# Tuning a minibinder against an MmcQ/YjbR family protein

The target is a putative DNA-binding protein of the MmcQ/YjbR family from *Butyricimonas faecihominis*.

Target sequence: MDIVELRELCLSFPHTTEEFPFDETTLVFKVFNKMFCCTDIMPFEWIAVKCDPDWAIELREKYPEITSAYHFNKKYWNGINMHGTLSDKFIEELIEHSYREVIQKLPKSFVKENFPEFSLTESNRGK

Starting minibinder, 64 residues: MSREERRRERRIRSLAELFVKPLKKSISDGNLDKAVEFLRFILAQLSPKEREMFFALVGKMLKQ

Folding the sequences together gives this model.
């Protein structure tokens, strides 16, 4: 997965924007102004993504490509080496997970109105 | 236009969109070493034909 493929994936998520908030090379993807993915566009060696804190620990133990994220809260953020052996599909799953983690922290009525697909997947159907 | 040609065009457009603002800022700030660094990184990924399309797209974006 290269920088263009990452950008296309992140922008495919509803209500996602991109910006360079810190300098010319640090690209950030946000959903409703909340960051879910951060990288350097050049040389594009890593991405930082949000993760469930328990799963983040498991991922860092299992995959050498996954570490605590540099300059981020290490409890909630992982760094992913983009030049390792992780599949594009698995990296996509980790990015989607980050997007979902950010959305679940938004006010529930706002999520229900703007992300109806998450409301359907959240329900325990009939409860 | 073939499926592969459409994919290639989308990729080049995405590169132009991604780098036009960093390029513009580097030039505006007088940081020409950084602007050259961006261009070398981008052009290393592109064929001569793809470079022509990239510069055409960036040229249009800079005129806006």
């Amino acid at each position: 997965m290269d920088i263009v493929e990452l950008r296309e994936l992140c922008l495919s998520f509803p209500h996602t924007t991109e910006e360079f908030p810190f300098d010319e090379t640090t690209l950030v993807f946000k959903v409703f102004n909340k960051m879910f993915c951060c990288t350097d566009i050049m040389p594009f060696e890593w991405i930082a993504v949000k993760c469930d804190p328990d799963w983040a620990i498991e991922l860092r133990e299992k995959y050498p490509e996954i570490t605590s994220a540099y300059h981020f809260n290490k409890k909630y953020w992982n760094g992913i080496n983009m030049h390792g052996t992780l599949s594009d599909k698995f990296i996509e799953e980790l990015i989607e997970h980050s997007y979902r983690e950010v959305i679940q922290k938004l006010p529930k009525s706002f999520v229900k109105e703007n992300f109806p697909e998450f409301s359907l997947t959240e329900s325990n159907r009939g409860k | 236009m073939s499926r592969e040609e459409r994919r290639r065009e989308r990729r080049i457009r995405s590169l132009a969109e991604l780098f036009v603002k960093p390029l513009k800022k580097s030039i505006s700030d007088g940081n020409l070493d950084k602007a050259v660094e961006f261009l070398r990184f981008i052009l290393a990924q592109l064929s001569p034909k793809e470079r022509e399309m990239f510069f055409a797209l960036v040229g249009k974006m800079l005129k806006q």

The target site combines a helix bearing I3, V4, R7 and E8, the preceding D2, strand residues E18 and L27, and loops spanning F20 to T25 and I41 to P43. Its hydrophobic side chains lie among mostly acidic neighbours, and the binder meets them with helices 1 and 2. All structures and changes in binding described here are computed, not measured.

## 1. R11L/E17N/L18I

On binder helix 1, R11 and E17 form salt bridges with target D2 and R7, respectively, while L18 rests against target I3, R7 and I41. The variant ranks lower than the starting design and is dropped. I18 keeps its predecessor's partners and adds target V4, but both salt bridges disappear, which probably outweighs the extra packing.

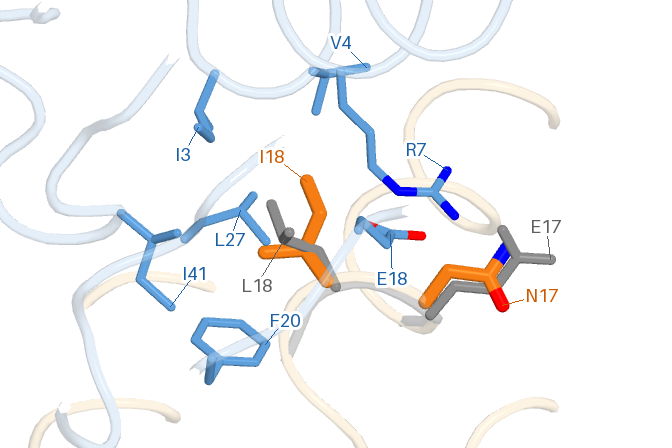
L18I and E17N near target I3, V4, R7 and I41, with old side chains gray, new ones orange and target residues blue. Here and below, any dashes link polar atoms that lie close in one sampled model; only those that persist from model to model count as bonds in the text.

## 2. F41Q

F41, on binder helix 2, lies against target M42 and P43. Predicted binding is essentially unchanged with glutamine, so the starting design stays. Q41 retains only M42, suggesting that the phenyl ring adds little in this pose.

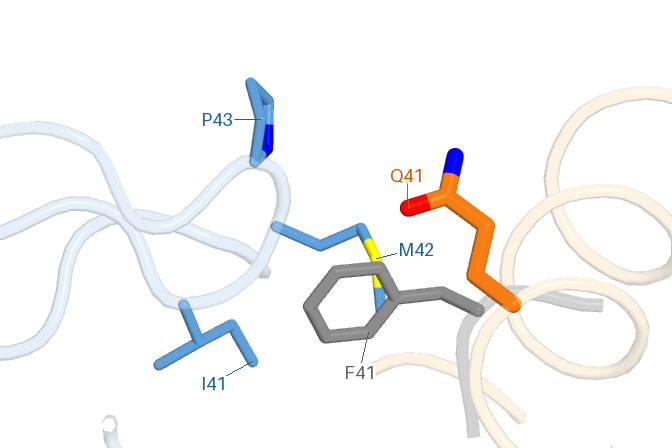
F41Q beside target I41, M42 and P43.

## 3. F38Y

Also on helix 2, F38 touches target E24, T25 and M42. Adding a hydroxyl is predicted to improve binding, and the mutation is carried forward. Y38 keeps T25 and M42, while binder D29 no longer sits close to target E24. Relief of that repulsion may help, as may a more polar ring beside a polar loop.

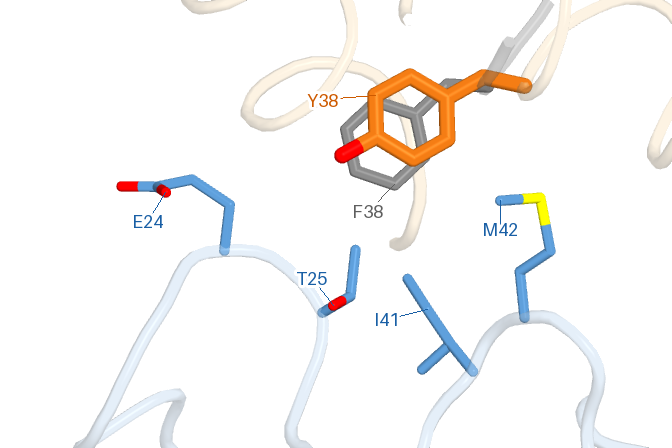
F38Y among target E24, T25, I41 and M42.

## 4. P22L/K34V/E37Q

P22, in helix 1, now contacts target E24 and T25. On helix 2, K34 has no lasting partner and E37 touches target M42. This variant ranks higher and becomes the best design so far.

The pose shifts: L22 meets target F20, E24 and I41, V34 meets target E24 and T25, and Q37 stays on M42. Binder L18 also reaches target F20 and L27, while binder F19 loses its contacts. Leucine plausibly covers more hydrophobic surface and suits a helix better than proline, though the mutations cannot be credited separately.

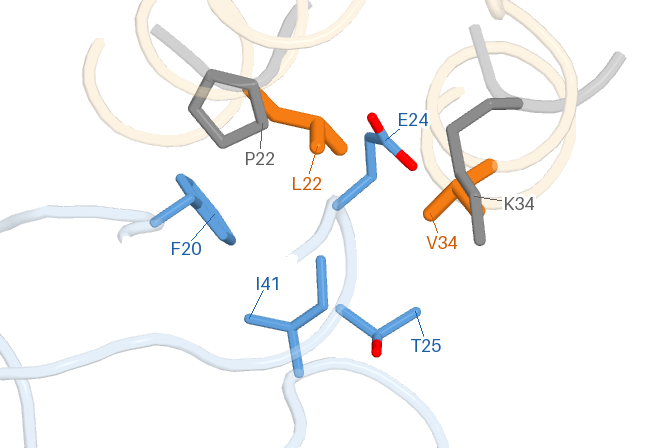
P22L and K34V near target F20, E24, T25 and I41, with the old binder laid onto the new pose.

## 5. L15A/K21G/F41W

On helix 1, L15 touches target V4, and K21 lies along target E18 and F20, hydrogen bonding to the E18 backbone. Binder F41 contacts only target M42. The combination is expected to enhance affinity, and all three mutations are kept.

W41 spans target D2, I3, V4 and M42. A15 still touches V4, G21 merely grazes F20, and binder D29 gains a hydrogen bond to the target E24 backbone. The larger indole likely helps by bridging the target's helix and loop, perhaps using room freed by alanine.

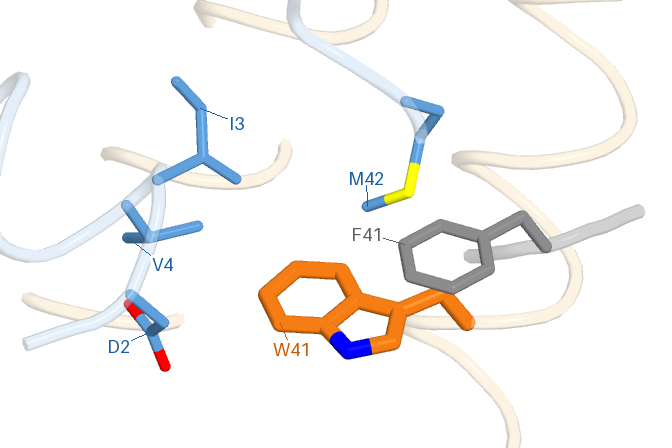
F41W with target D2, I3, V4 and M42.

## 6. S14W/K25Y/V34Y

Binder S14 hydrogen bonds to target R7 and touches E8. Binder K25 lies across target F20, D23 and E24, and V34 against target E24 and T25. The variant ranks far lower than the best design so far and is discarded. No reliable pose emerges, so contacts cannot explain the result, but three bulky aromatics may simply not fit.

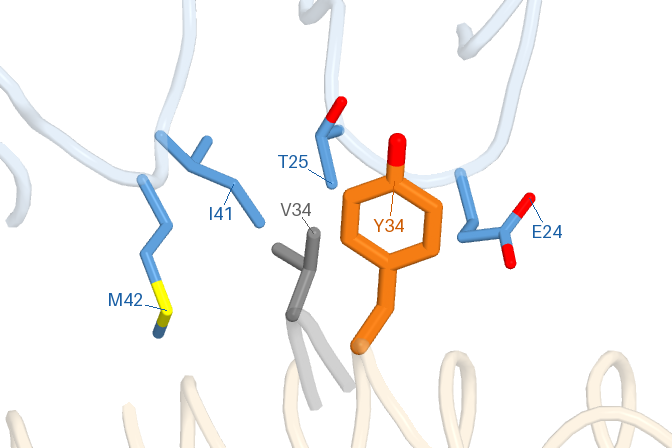
V34Y near target E24, T25, I41 and M42.

## 7. L22N/D29P/Y38W

L22 sits against target F20, E24 and I41, D29 bonds to the target E24 backbone, and Y38 touches target M42. These mutations are predicted to impair binding severely and are not kept.

The binder adopts a different pose, with W38 against target I3, R7, F20, L27 and I41 and hydrogen bonded to E18. N22 bonds to target R7, and P29 has no stable partner. Losing leucine's hydrophobic surface and putting proline in a helix may cost more than the tryptophan recovers.

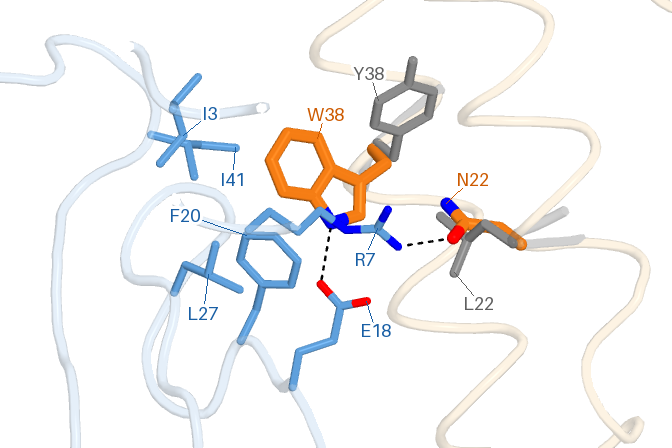
Y38W and L22N near target I3, R7, E18 and F20, with the old binder laid onto the new pose.

## 8. E17H

Binder E17 pairs with the positive charge of target R7. With histidine, the design is predicted to bind far worse, so glutamate stays. The model cannot place this variant confidently. Histidine is mostly neutral, making loss of the salt bridge the likely cause.

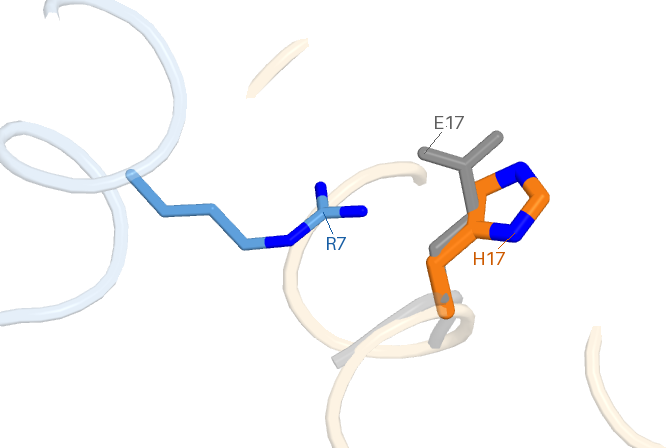
E17H beside target R7.

## 9. R10K/S14N/A15E

All three positions face the target helix: R10 brushes its E8, S14 bonds to its R7, and A15 touches its V4. The variant ranks much lower and is set aside. Its pose is uncertain, though a glutamate pressed against hydrophobic V4, amid acidic neighbours, is one plausible liability.

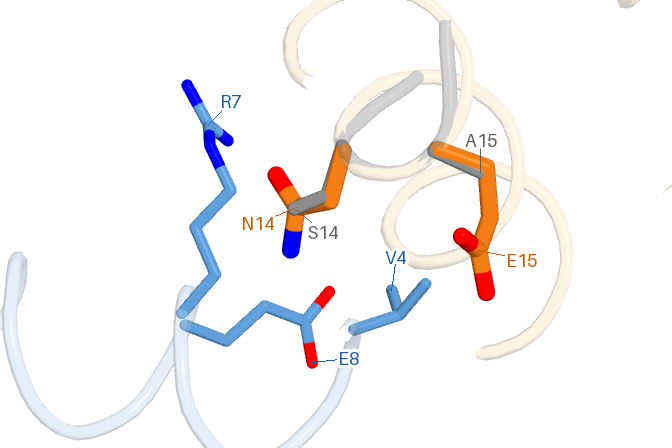
S14N and A15E near target V4, R7 and E8, with the variant laid onto the earlier design's pose.

## 10. K25N

K25 extends from helix 1 across target F20, D23 and E24. Asparagine is expected to reduce affinity, and lysine is retained. N25 reaches only F20, and binder D29 and N31 lose their hydrogen bonds to target E24. Lysine's length and positive charge probably help hold this acidic loop.

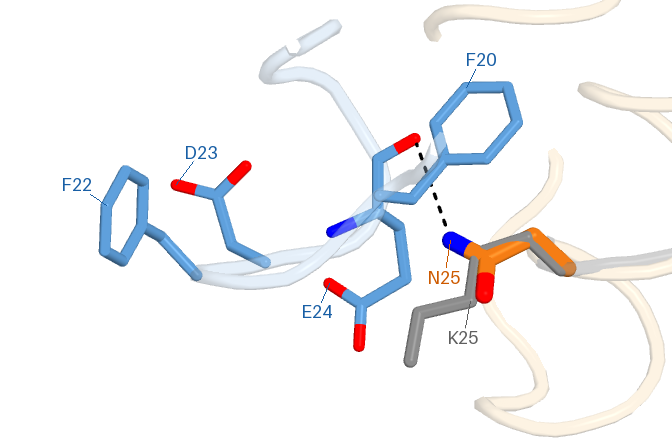
K25N beside target F20, F22, D23 and E24.

## 11. R10K/A15G/S26L

Binder R10 and S26 only skim target E8 and E24, respectively, while A15 rests on target V4. Predicted binding is much worse, and the variant is dropped. There is no dependable pose to inspect, but glycine removes the methyl group facing V4 and may loosen helix 1.

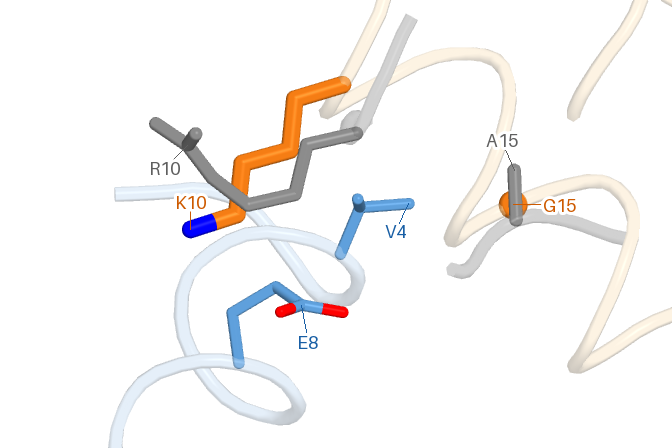
A15G and R10K near target V4 and E8.

## 12. E17L/L18F/L22K

E17 pairs with target R7, L18 contacts target I3, R7 and L27, and L22 contacts target F20, E24 and I41. The variant ranks far below the best design so far, which stands. No pose is trustworthy. Possible causes include the missing negative charge, crowding by phenylalanine and a lysine facing hydrophobic surface.

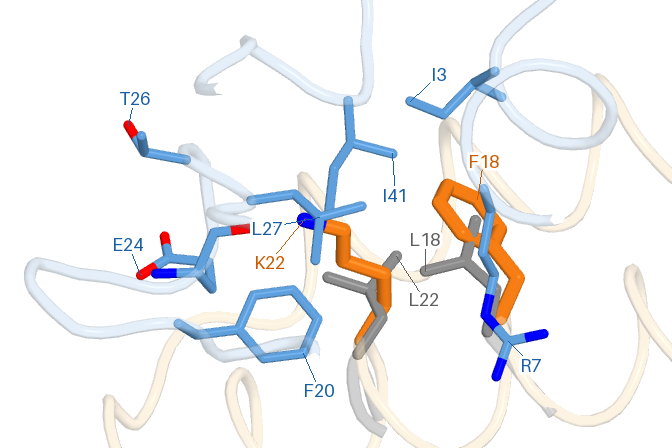
L18F and L22K near target I3, R7, F20, L27 and I41, with the variant laid onto the earlier design's pose.

## 13. K25E

This mutation reverses the charge of the lysine lying over target F20, D23 and E24. It is expected to reduce affinity sharply and is not adopted. Although the pose is unresolved, repulsion from D23 and E24 would explain why glutamate fares worse than neutral asparagine.

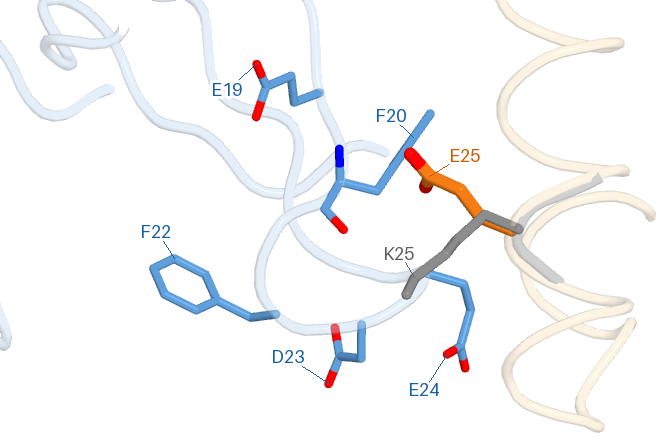
K25E near target F20, D23 and E24, with the variant laid onto the earlier design's pose.

## 14. R11H/V34E/Q37L

R11 forms a salt bridge with target D2 and touches V4. On helix 2, V34 meets target E24 and T25, and Q37 meets target M42. The variant is predicted to bind much worse and is discarded. It has no convincing pose, but removing a positive charge near D2 and adding a negative one near E24 could both hurt.

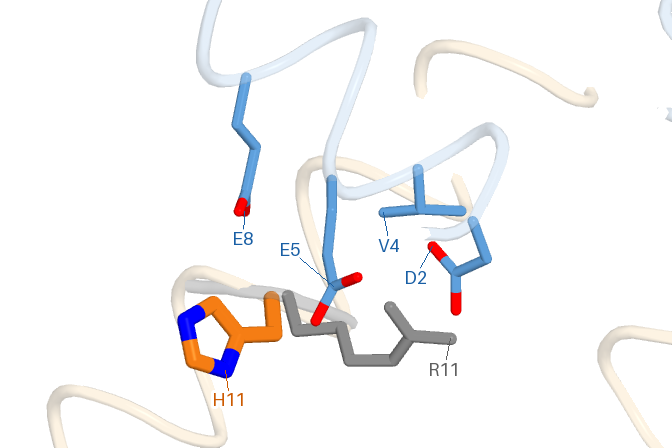
R11H near target D2, V4, E5 and E8, with the variant laid onto the earlier design's pose.

## 15. E17D/L22F/Y38L

E17 pairs with target R7, L22 covers target F20, E24 and I41, and Y38 touches target M42. The variant ranks far lower and is not kept.

D17 preserves the salt bridge but lies near the like-charged target E18. F22 keeps leucine's partners, and L38 touches target I41 and M42. Binder S14 and D29 lose their hydrogen bonds, while K25 gains one to the target D23 backbone. Repulsion and a disturbed fit may contribute, though the contacts only partly explain so large a drop.

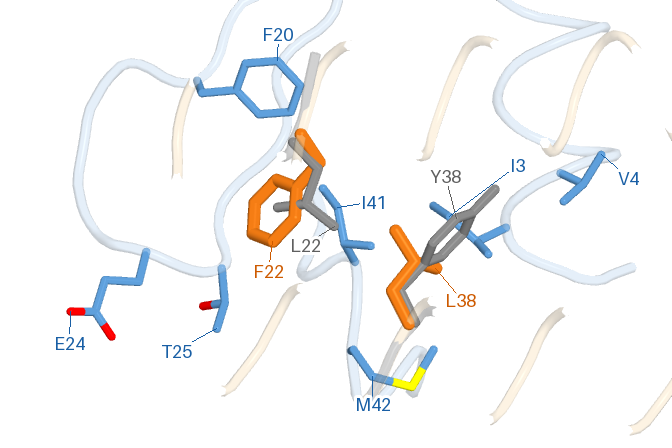
L22F and Y38L near target F20, E24, I41 and M42.

## 16. G21M/Y38L/Q45K

Binder G21 and Q45 make glancing contact with target F20 and D2, respectively, and Y38 rests on target M42. The mutations are predicted to impair binding, so none is retained.

M21 gains packing against target E18 and F20, L38 keeps M42, and K45 finds no steady partner. Binder D29 and N31 lose their bonds to target E24, A15 leaves target V4, and E17 nears target E8. These scattered costs may outweigh the local gain.

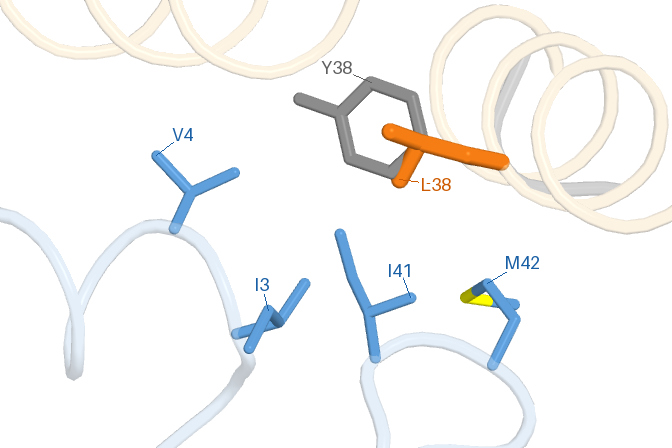
Y38L among target I3, V4, I41 and M42.

## 17. E17K/L18A/N31Q

E17 pairs with target R7, L18 nestles against target I3, R7 and L27, and N31, in the binder's connecting loop, hydrogen bonds to target E24. Expected affinity falls steeply, and the variant is dropped. With no reliable pose, likely suspects are lysine repelling R7 and alanine leaving hydrophobic space unfilled.

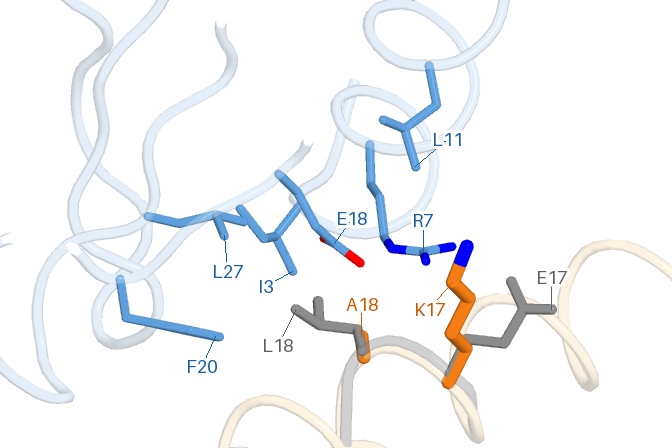
L18A and E17K near target I3, R7 and L27, with the variant laid onto the earlier design's pose.

## 18. W41Q

Binder W41 bridges target D2, I3, V4 and M42. Glutamine ranks far lower, so tryptophan stays. Q41 touches only M42, and binder A15 loses target V4 while D29 and N31 lose their bonds to target E24. Since F41Q makes little difference in the starting design, tryptophan's value probably lies in reaching the target helix, which neither smaller residue does.

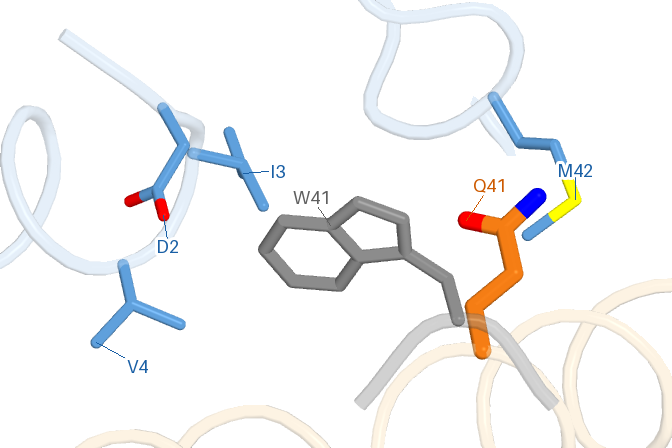
W41Q with target D2, I3, V4 and M42.

## 19. K24R/S26M/W41Q

Binder K24 has no lasting target contact, S26 grazes target E24, and W41 spans target D2, I3, V4 and M42. This variant is predicted to bind far worse and is discarded. Its pose is uncertain. W41Q alone could account for the drop, and the other mutations evidently do not compensate.

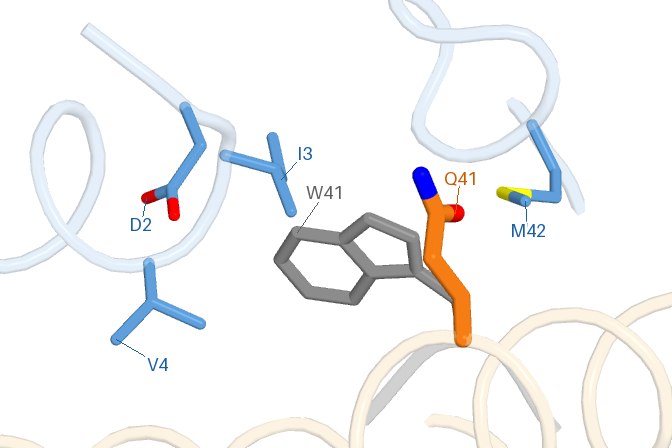
W41Q beside target D2, I3, V4 and M42.

## What this target wants from a binder

The overall best is variant 5, which carries L15A/K21G/P22L/K34V/E37Q/F38Y/F41W. It ranks far higher than the start and has a confidently predicted interface.

Final sequence: MSREERRRERRIRSAAELFVGLLKKSISDGNLDVAVQYLRWILAQLSPKEREMFFALVGKMLKQ

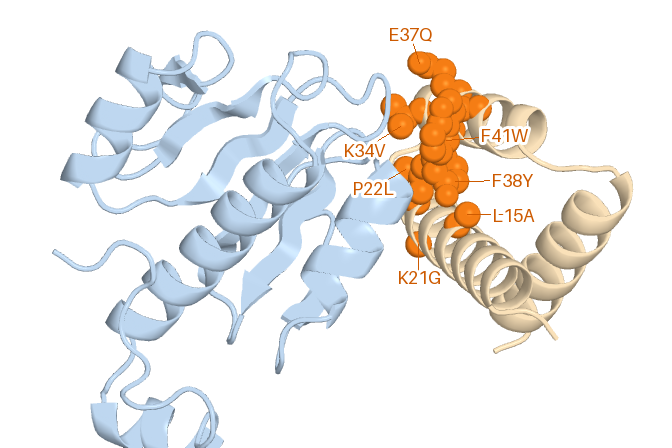
The final complex, with the target pale blue, the binder pale orange and side chains that differ from the start as orange spheres.

The predictions favor a hydrophobic centre, with binder L18 against target I3 and L27, binder L22 against target F20 and I41, and binder W41 reaching from target M42 to the helix. Small A15 faces target V4, V34 faces target E24 and T25, and Q37 and Y38 cover target M42, with tyrosine preferred to phenylalanine.

Around that centre they favor complementary charges: binder R11 at target D2, E17 at target R7, and K25 over target D23 and E24. Hydrogen bonds from S14 to target R7, and from D29 and N31 to target E24, complete the rim. Single mutations support E17, K25, Y38 and W41 directly, while the other preferences are inferred from combinations.

The predictions argue against removing the charges at binder positions 17 and 25 or giving up the tryptophan at 41. More tentatively, they disfavor new acids beside the target's acidic patches, polar residues at binder position 22, and bulky replacements for S14 and V34.